The target was 8-oxo-dGTP diphosphatase from Cyanobacteriota: MVQVAIAIIHQNDRYLLQLRDNIPTIVYPGCWGLFGGHLEVGETPEEALVREIKEEIDYDVVNFSKFASYEDNKVTRHVFILPLTVKINQLTLKEGWDFALVSANDIREGKIYSHKANQMQPLGDIHHKILLDYLS

The starting design was an 85-residue minibinder: SRLARLLATRRFGAAFATLNSLALGFDRLTAGEKRRLLGAAQRVADQASRNPDVPPKLRRKIYNVEYFVLLKVSDDDDNNGSAGQ

Here is the predicted structure of the unmutated complex.
């Protein structure tokens, strides 16, 4: 069973999303989604969250809370909520194609413009569902 | 150490390249080959997670290809009884 920790990162009614690299051997290539990643051996979901956010955008997580767990027969997704306490221009994208702060309306539309891709890119289905659940 | 990091990078880099190459051709694999690829990807990911000398970016690449293969195998299993084509 694969376990992942992912974060709904929010600031001023906007949400920080990652555009995944457009590589044919990753899941949801070229799709917007939540930051996070795989739990390592012996790691709690909380530890994995803090580590992954530091690795992916160089942000030191201060506070976060559990939103929900999503489980199917292949994957358990531990979903957290965390406030972004710095401006996006103070972050470094270290993993992925692009990132952006987007509105709830952008999320409901399911397609978000990427300056790096120079076009609209879709939200990945699973992360899109999670975000819609959170917004409801 | 620097030497341990270089050795880990070489070993796990080669493992990743092999997994990624096979994953690119996933649909051409036999059912048995697909299951073996999943088993190999899972073993490499587990080994990478236990080895602190594996660079974080390489570890993530290994996890990404493992997850991709897992979902591809699962999709094949879900579709075998319903495809009819």
């Amino acid at each position: 069973m694969v376990q992942v920790a992912i974060a709904i990162i929010h600031q001023n009614d906007r949400y920080l999303l990652q555009l995944r690299d457009n590589i044919p051997t990753i899941v949801y290539p070229g799709c917007w989604g939540l930051f996070g990643g795989h739990l390592e051996v012996g790691e709690t979901p909380e530890e994995a969250l803090v580590r992954e956010i530091k690795e992916e955008i160089d942000y030191d997580v201060v506070n976060f809370s559990k939103f929900a767990s999503y489980e199917d027969n292949k994957v358990t997704r531990h979903v957290f909520i965390l406030p972004l306490t710095v401006k996006i221009n103070q972050l470094t994208l270290k993993e992925g194609w692009d990132f952006a702060l987007v509105s709830a309306n952008d999320i409901r539309e399911g397609k978000i413009y990427s300056h790096k891709a120079n076009q609209m890119q879709p939200l990945g289905d699973i992360h899109h569902k999670i975000l819609l659940d959170y917004l409801s | 150490s620097r030497l341990a990091r270089l050795l880990a990078t070489r070993r796990f880099g080669a493992a990743f390249a092999t997994l990624n190459s096979l994953a690119l051709g996933f649909d051409r694999l036999t059912a048995g080959e697909k299951r073996r690829l999943l088993g190999a990807a899972q073993r490499v990911a587990d080994q990478a997670s236990r080895n602190p000398d594996v660079p974080p970016k390489l570890r993530r690449k290994i996890y990404n290809v493992e997850y991709f293969v897992l979902l591809k195998v699962s999709d094949d299993d879900d579709n075998n009884g319903s495809a009819g084509q």

The site on the target combined an acidic cluster (E52, E55, E56 and E95), a largely nonpolar loop (P24, T25, I26 and V27), and a stretch running from strand residues G36 and H38 to loop residues E40 and V41. V2, K74, V75 and K94 completed it. Every structure and binding outcome described here was computed rather than measured.

Each design was built on the template, meaning the best design up to that point. The first template was the starting design, which could not be placed reliably on the target.

## Design 1: positions 57 and 60

Changing K to R at position 57 and R to A at position 60, both in the binder's third helix, was predicted to disfavor binding. The pair removed a positive charge, plausibly a handicap at an acidic site, but neither model was settled enough to show why. The changes were dropped.

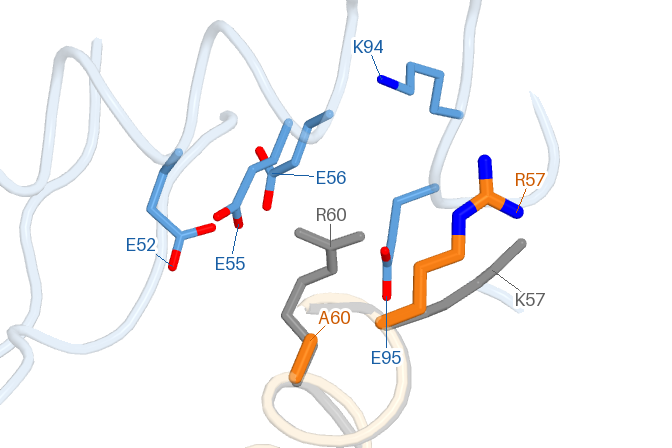
K to R at position 57 and R to A at position 60, with old side chains in gray, new ones in orange, and target E52, E55, E56, K94 and E95 in blue. In every panel, a dashed line is a polar contact in that particular model; some don't hold up in repeat predictions, and the text doesn't count them.

## Design 2: position 64

The variant with N to V at position 64, modelled with the target, was seemingly a weaker binder. Valine cannot form the side-chain hydrogen bonds of asparagine, but without a dependable pose the cause stayed unclear. The template kept N64 in its third helix.

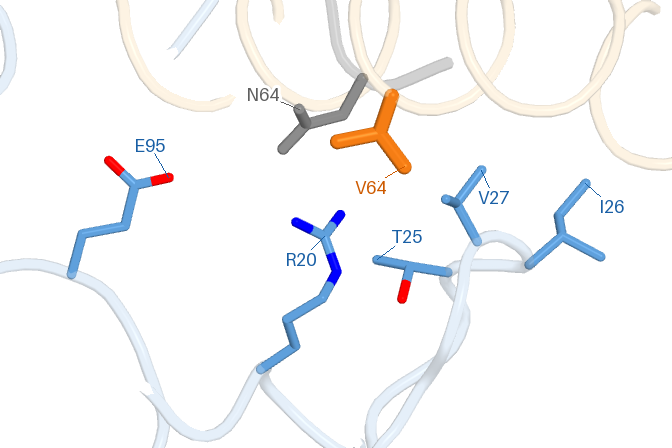
N to V at position 64, with target R20, T25, I26, V27 and E95.

## Design 3: position 68

With F changed to H at position 68, the binder was expected to bind worse. A smaller, more polar ring on the third helix may have offered less hydrophobic surface, though there were no trustworthy contacts to confirm this. F68 stayed.

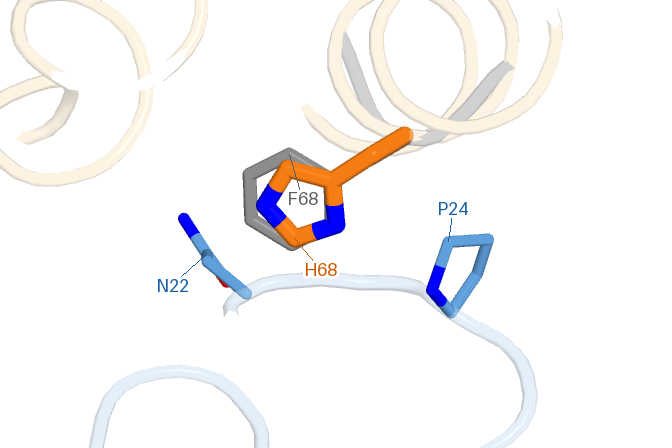
F to H at position 68, with the old binder laid onto the new pose near target N22 and P24.

## Design 4: positions 20 and 46

Changing N to D at position 20 and D to W at position 46 was predicted to favor binding. The binder now took a defined position, in which D20 on its first helix rested against target T25 and hydrogen bonded to it. Carboxylates are good acceptors for donors such as a threonine hydroxyl. W46, on the second helix, made no consistent contact with the target, although it may have steadied that helix. Neither change was tested alone, and both entered the template.

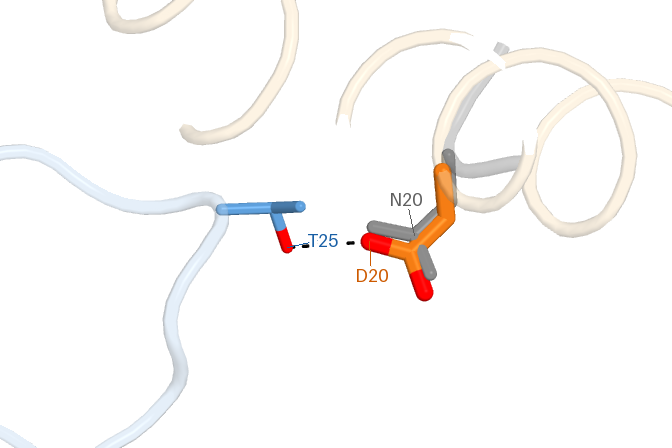
N to D at position 20, beside target T25.

## Design 5: position 60

The variant with R to E at position 60 appeared a far weaker binder in the modelled complex. In the template, R60 formed salt bridges with target E52, E55, E56 and E95. Glutamate would have faced that cluster with a like charge, and repulsion probably explained why the binder no longer docked convincingly. R60 was retained.

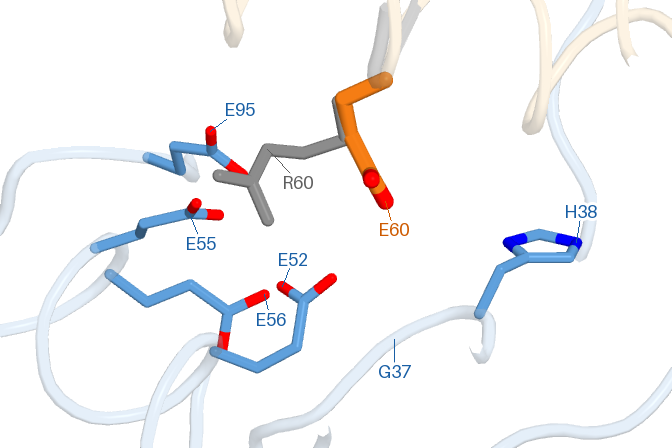
R to E at position 60, with target H38, E52, E55, E56 and E95.

## Design 6: positions 20 and 60

With D changed to E at position 20 and R to Q at position 60, the binder was expected to bind far worse. No reliable pose remained. Neutral glutamine could not replace the salt bridges of binder R60, and the longer glutamate may have spoiled the hydrogen bond to target T25. The template was unchanged.

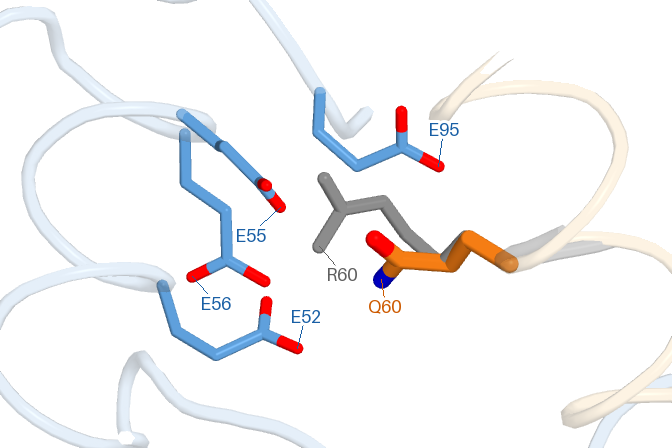
R to Q at position 60, with target E52, E55, E56 and E95.

## Design 7: positions 24 and 85

Changing L to W at position 24 and Q to T at position 85 was predicted to disfavor binding strongly. Binder L24 had lain against target P24 and T25, while the terminal Q85 had no lasting contact. The pose became uncertain, more likely because bulky tryptophan crowded the target loop than because of the tail. Neither change was kept.

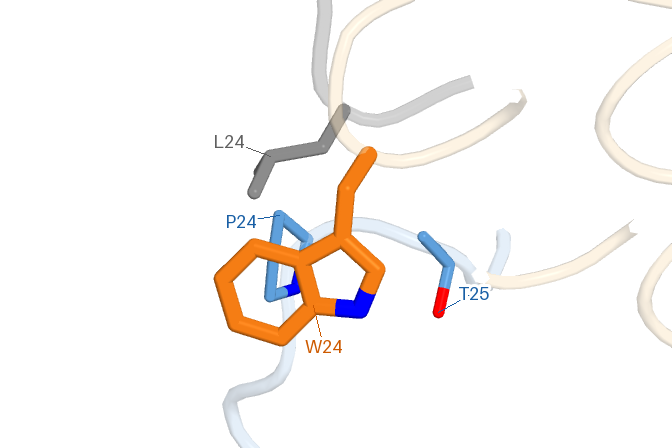
L to W at position 24, beside target P24 and T25.

## Design 8: position 70

The variant with L to M at position 70, modelled with the target, was seemingly no different as a binder. L70 on the third helix had only grazed target V2 and K74, whereas the longer methionine settled against both. Binder L71 and S74 also gained contacts with target K74. These additions brought no evident advantage, so L70 stayed.

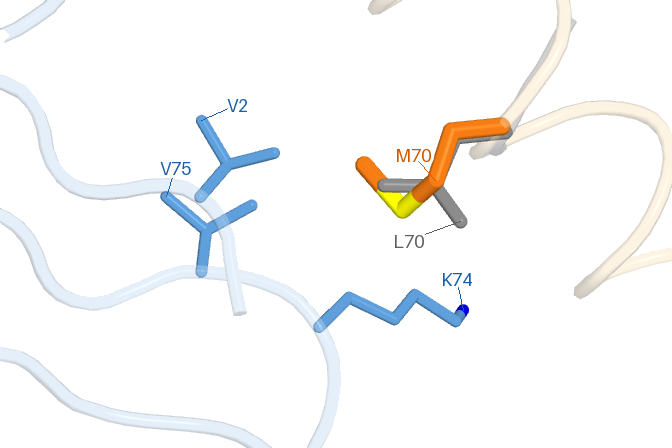
L to M at position 70, with target V2, K74 and V75.

## Design 9: position 71

With L changed to V at position 71, the binder was expected to bind far better. Leucine had touched target V27, and valine kept that contact while also meeting target K74. The shorter side chain may have let the third helix sit more snugly, though the modest shift in contacts did not fully explain so large a gain. This design became the template.

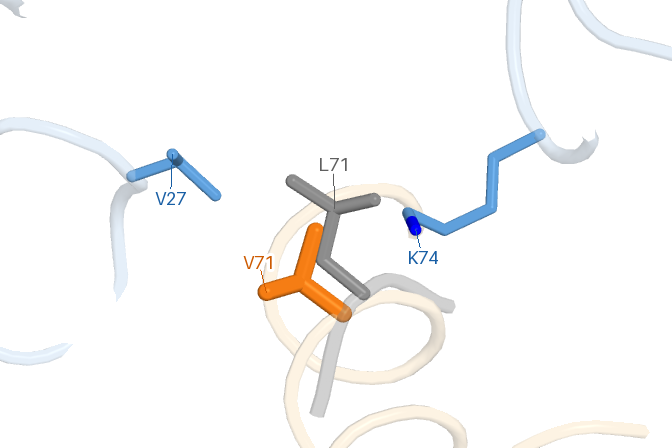
L to V at position 71, with target V27 and K74.

## Design 10: positions 59 and 67

Changing R to K at position 59 and Y to L at position 67, within the binding region, was predicted to favor binding. K59 preserved the salt bridge to target E40, without arginine's packing. Y67 had lain against target V27 and V75 and hydrogen bonded to target R77; L67 instead sat against V27 and H38.

Binder S49 gained a hydrogen bond to the backbone of target V41, and the backbone of binder Y63 gained one to target H38. This suggested better seating along that stretch, although the credit could not be divided. Both changes were carried forward.

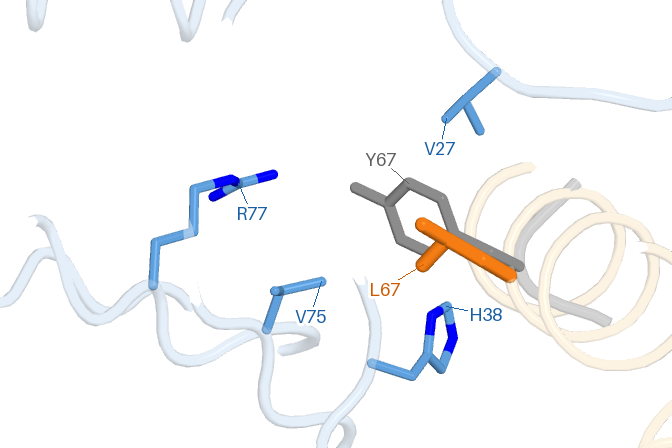
Y to L at position 67, with target V27, H38, V75 and R77.

## Design 11: position 63

The variant with Y to L at position 63 seemed a weaker binder when modelled. Leucine kept the packing and backbone hydrogen bond with target H38 but lost tyrosine's packing and hydrogen bond with target E40. Binder N64 also left target I26. These losses apparently outweighed new packing between binder K59 and target E40, and Y63 stayed.

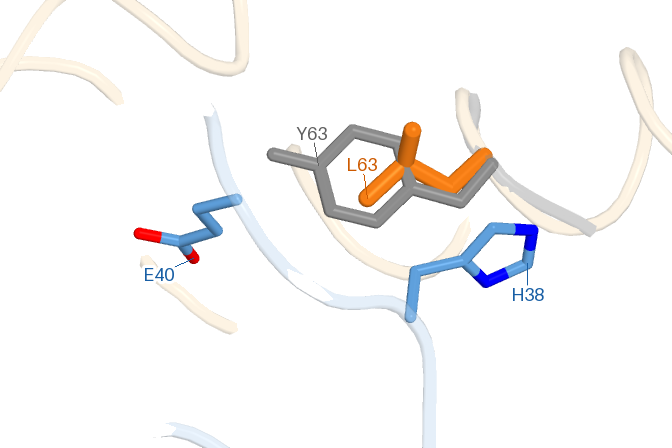
Y to L at position 63, beside target H38 and E40.

## Design 12: positions 50 and 67

With R changed to S at position 50 and L to V at position 67, the binder was expected to bind worse. Serine scarcely reached target V41, on which arginine had rested. V67 touched target V2 and V27 but not H38, and binder Y63 lost its backbone hydrogen bond to that histidine. Either replacement may have been too short, and neither was kept.

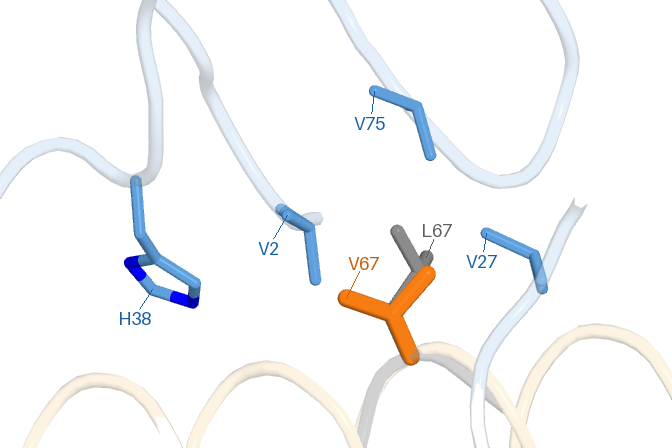
L to V at position 67, with target V2, V27, H38 and V75.

## Design 13: positions 63 and 74

Changing Y to S at position 63 and S to Y at position 74 had a roughly neutral influence on predicted binding. S63 held on to target H38 but lost E40. Binder Y74 kept the contact with target K74 and added N73, while the binder's tail reached target Y28 and H127. These gains may have offset the loss at E40. The template remained as it was.

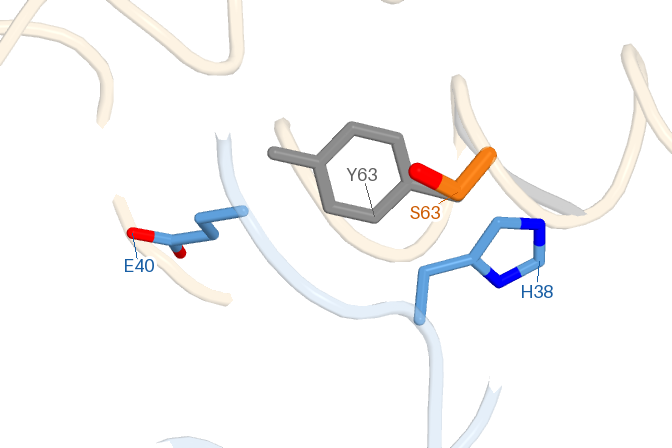
Y to S at position 63, beside target H38 and E40.

## Design 14: positions 59 and 67

The variant with K to R at position 59 and L to R at position 67 was seemingly a far weaker binder in the model. It had no dependable pose. Earlier templates had docked with R59, so suspicion fell on R67, which put a long, charged side chain where leucine had nestled against target V27 and H38. Both changes were dropped.

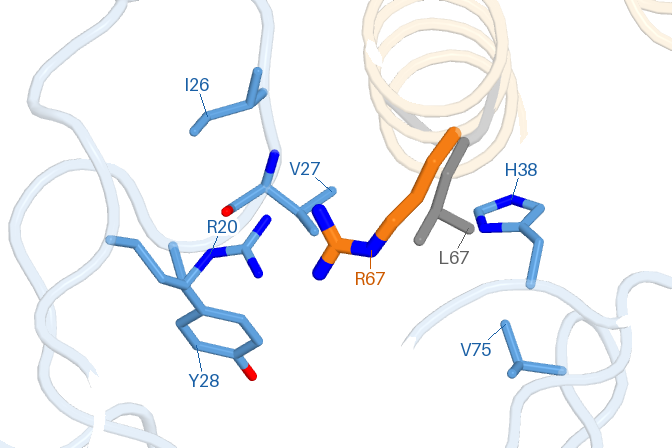
L to R at position 67, laid onto the earlier design's pose, with target I26, V27, Y28, H38 and V75.

## Design 15: positions 24 and 49

With L changed to F at position 24 and S to M at position 49, the binder was expected to bind worse. F24 still met target P24 and T25. M49 traded serine's hydrogen bond to the target V41 backbone for packing against E40 and V41. Binder Y63 lost its backbone bond to target H38, L67 left that histidine, and V71 left target K74, suggesting that added bulk displaced the third helix. Neither change was adopted.

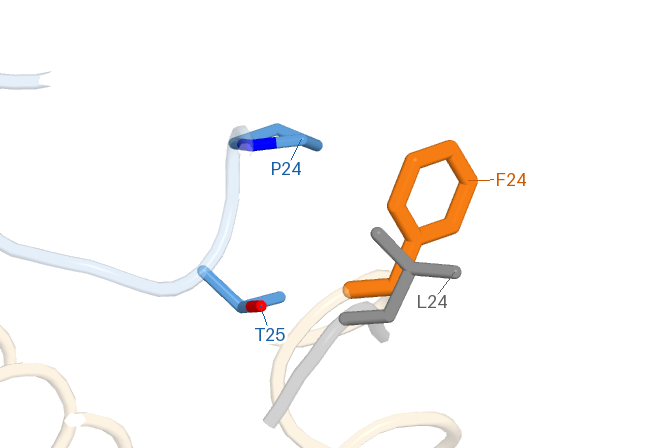
L to F at position 24, beside target P24 and T25.

## Design 16: positions 20 and 63

Changing D to H at position 20 and Y to N at position 63, within the binding region, was predicted to disfavor binding. H20 reproduced aspartate's contacts with target T25. N63 still touched target H38 but lost the backbone hydrogen bond and all contact with target E40, making it the likelier cause. The template kept D20 and Y63.

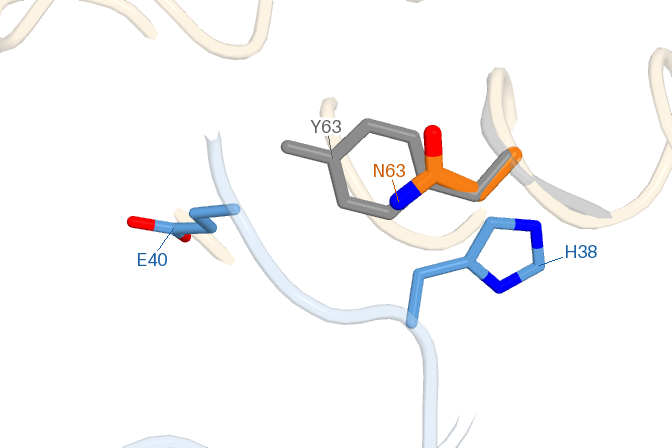
Y to N at position 63, beside target H38 and E40.

## Design 17: positions 50 and 68

The variant with R to I at position 50 and F to N at position 68, modelled with the target, seemed a far weaker binder. Binder R50 had rested on target V41, and F68 on target T25 and I26, but the variant could not be placed with confidence. Losing the hydrophobic ring was a plausible cause, consistent with design 3, though I50 may have contributed. Both changes were dropped.

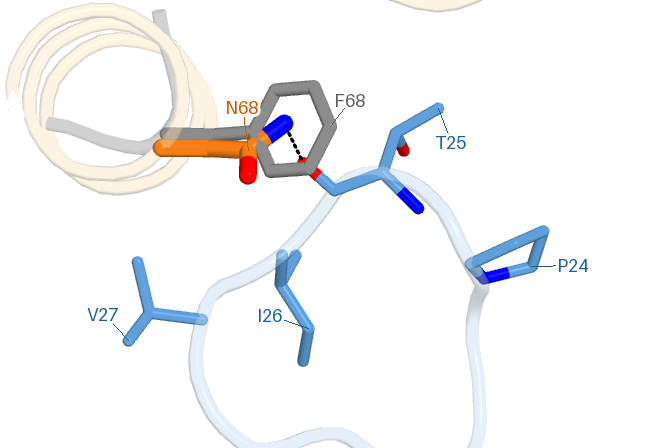
F to N at position 68, with target P24, T25, I26 and V27.

## What the target wanted

Design 10 was the best overall, with far better predicted binding than the start. It carried the new residues D20, W46, K59, L67 and V71.

Its sequence was: SRLARLLATRRFGAAFATLDSLALGFDRLTAGEKRRLLGAAQRVAWQASRNPDVPPKLKRKIYNVELFVLVKVSDDDDNNGSAGQ

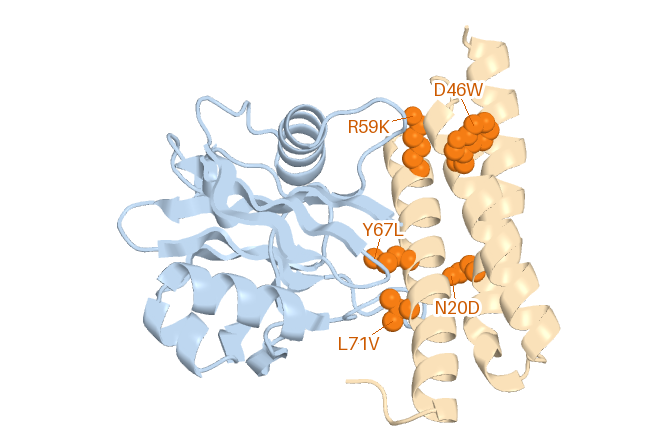
The whole final complex, with the target in pale blue, the binder in pale orange, and side chains that differ from the start as orange spheres.

The predictions favored an interface carried mainly by the binder's third helix, with positive charge toward its beginning. R60 engaged the target's acidic cluster, K57 paired with target E95 and the backbone of K94, and K59 paired with target E40. Further along, they favored tyrosine at 63 to span target H38 and E40, asparagine at 64 against I26, leucine at 67 to bridge V27 and H38, phenylalanine at 68 over T25 and I26, and a compact valine at 71 against V27 and K74.

The other helices supplied support. Binder D20, A23 and L24 met the target loop around T25, while a small hydrogen-bonding S49 and a long R50 held target V41.

The predictions argued most clearly against an acidic residue at binder position 60, and also against a polar one at 68 or giving up tyrosine's reach at 63 without compensation. Less certainly, because the changes came in pairs, they disfavored a neutral residue at 60, a charged or shorter one at 67, and extra bulk at 24 or 49. Added contacts alone did not ensure better predicted binding; matching charge and side-chain size to each patch appeared to matter more.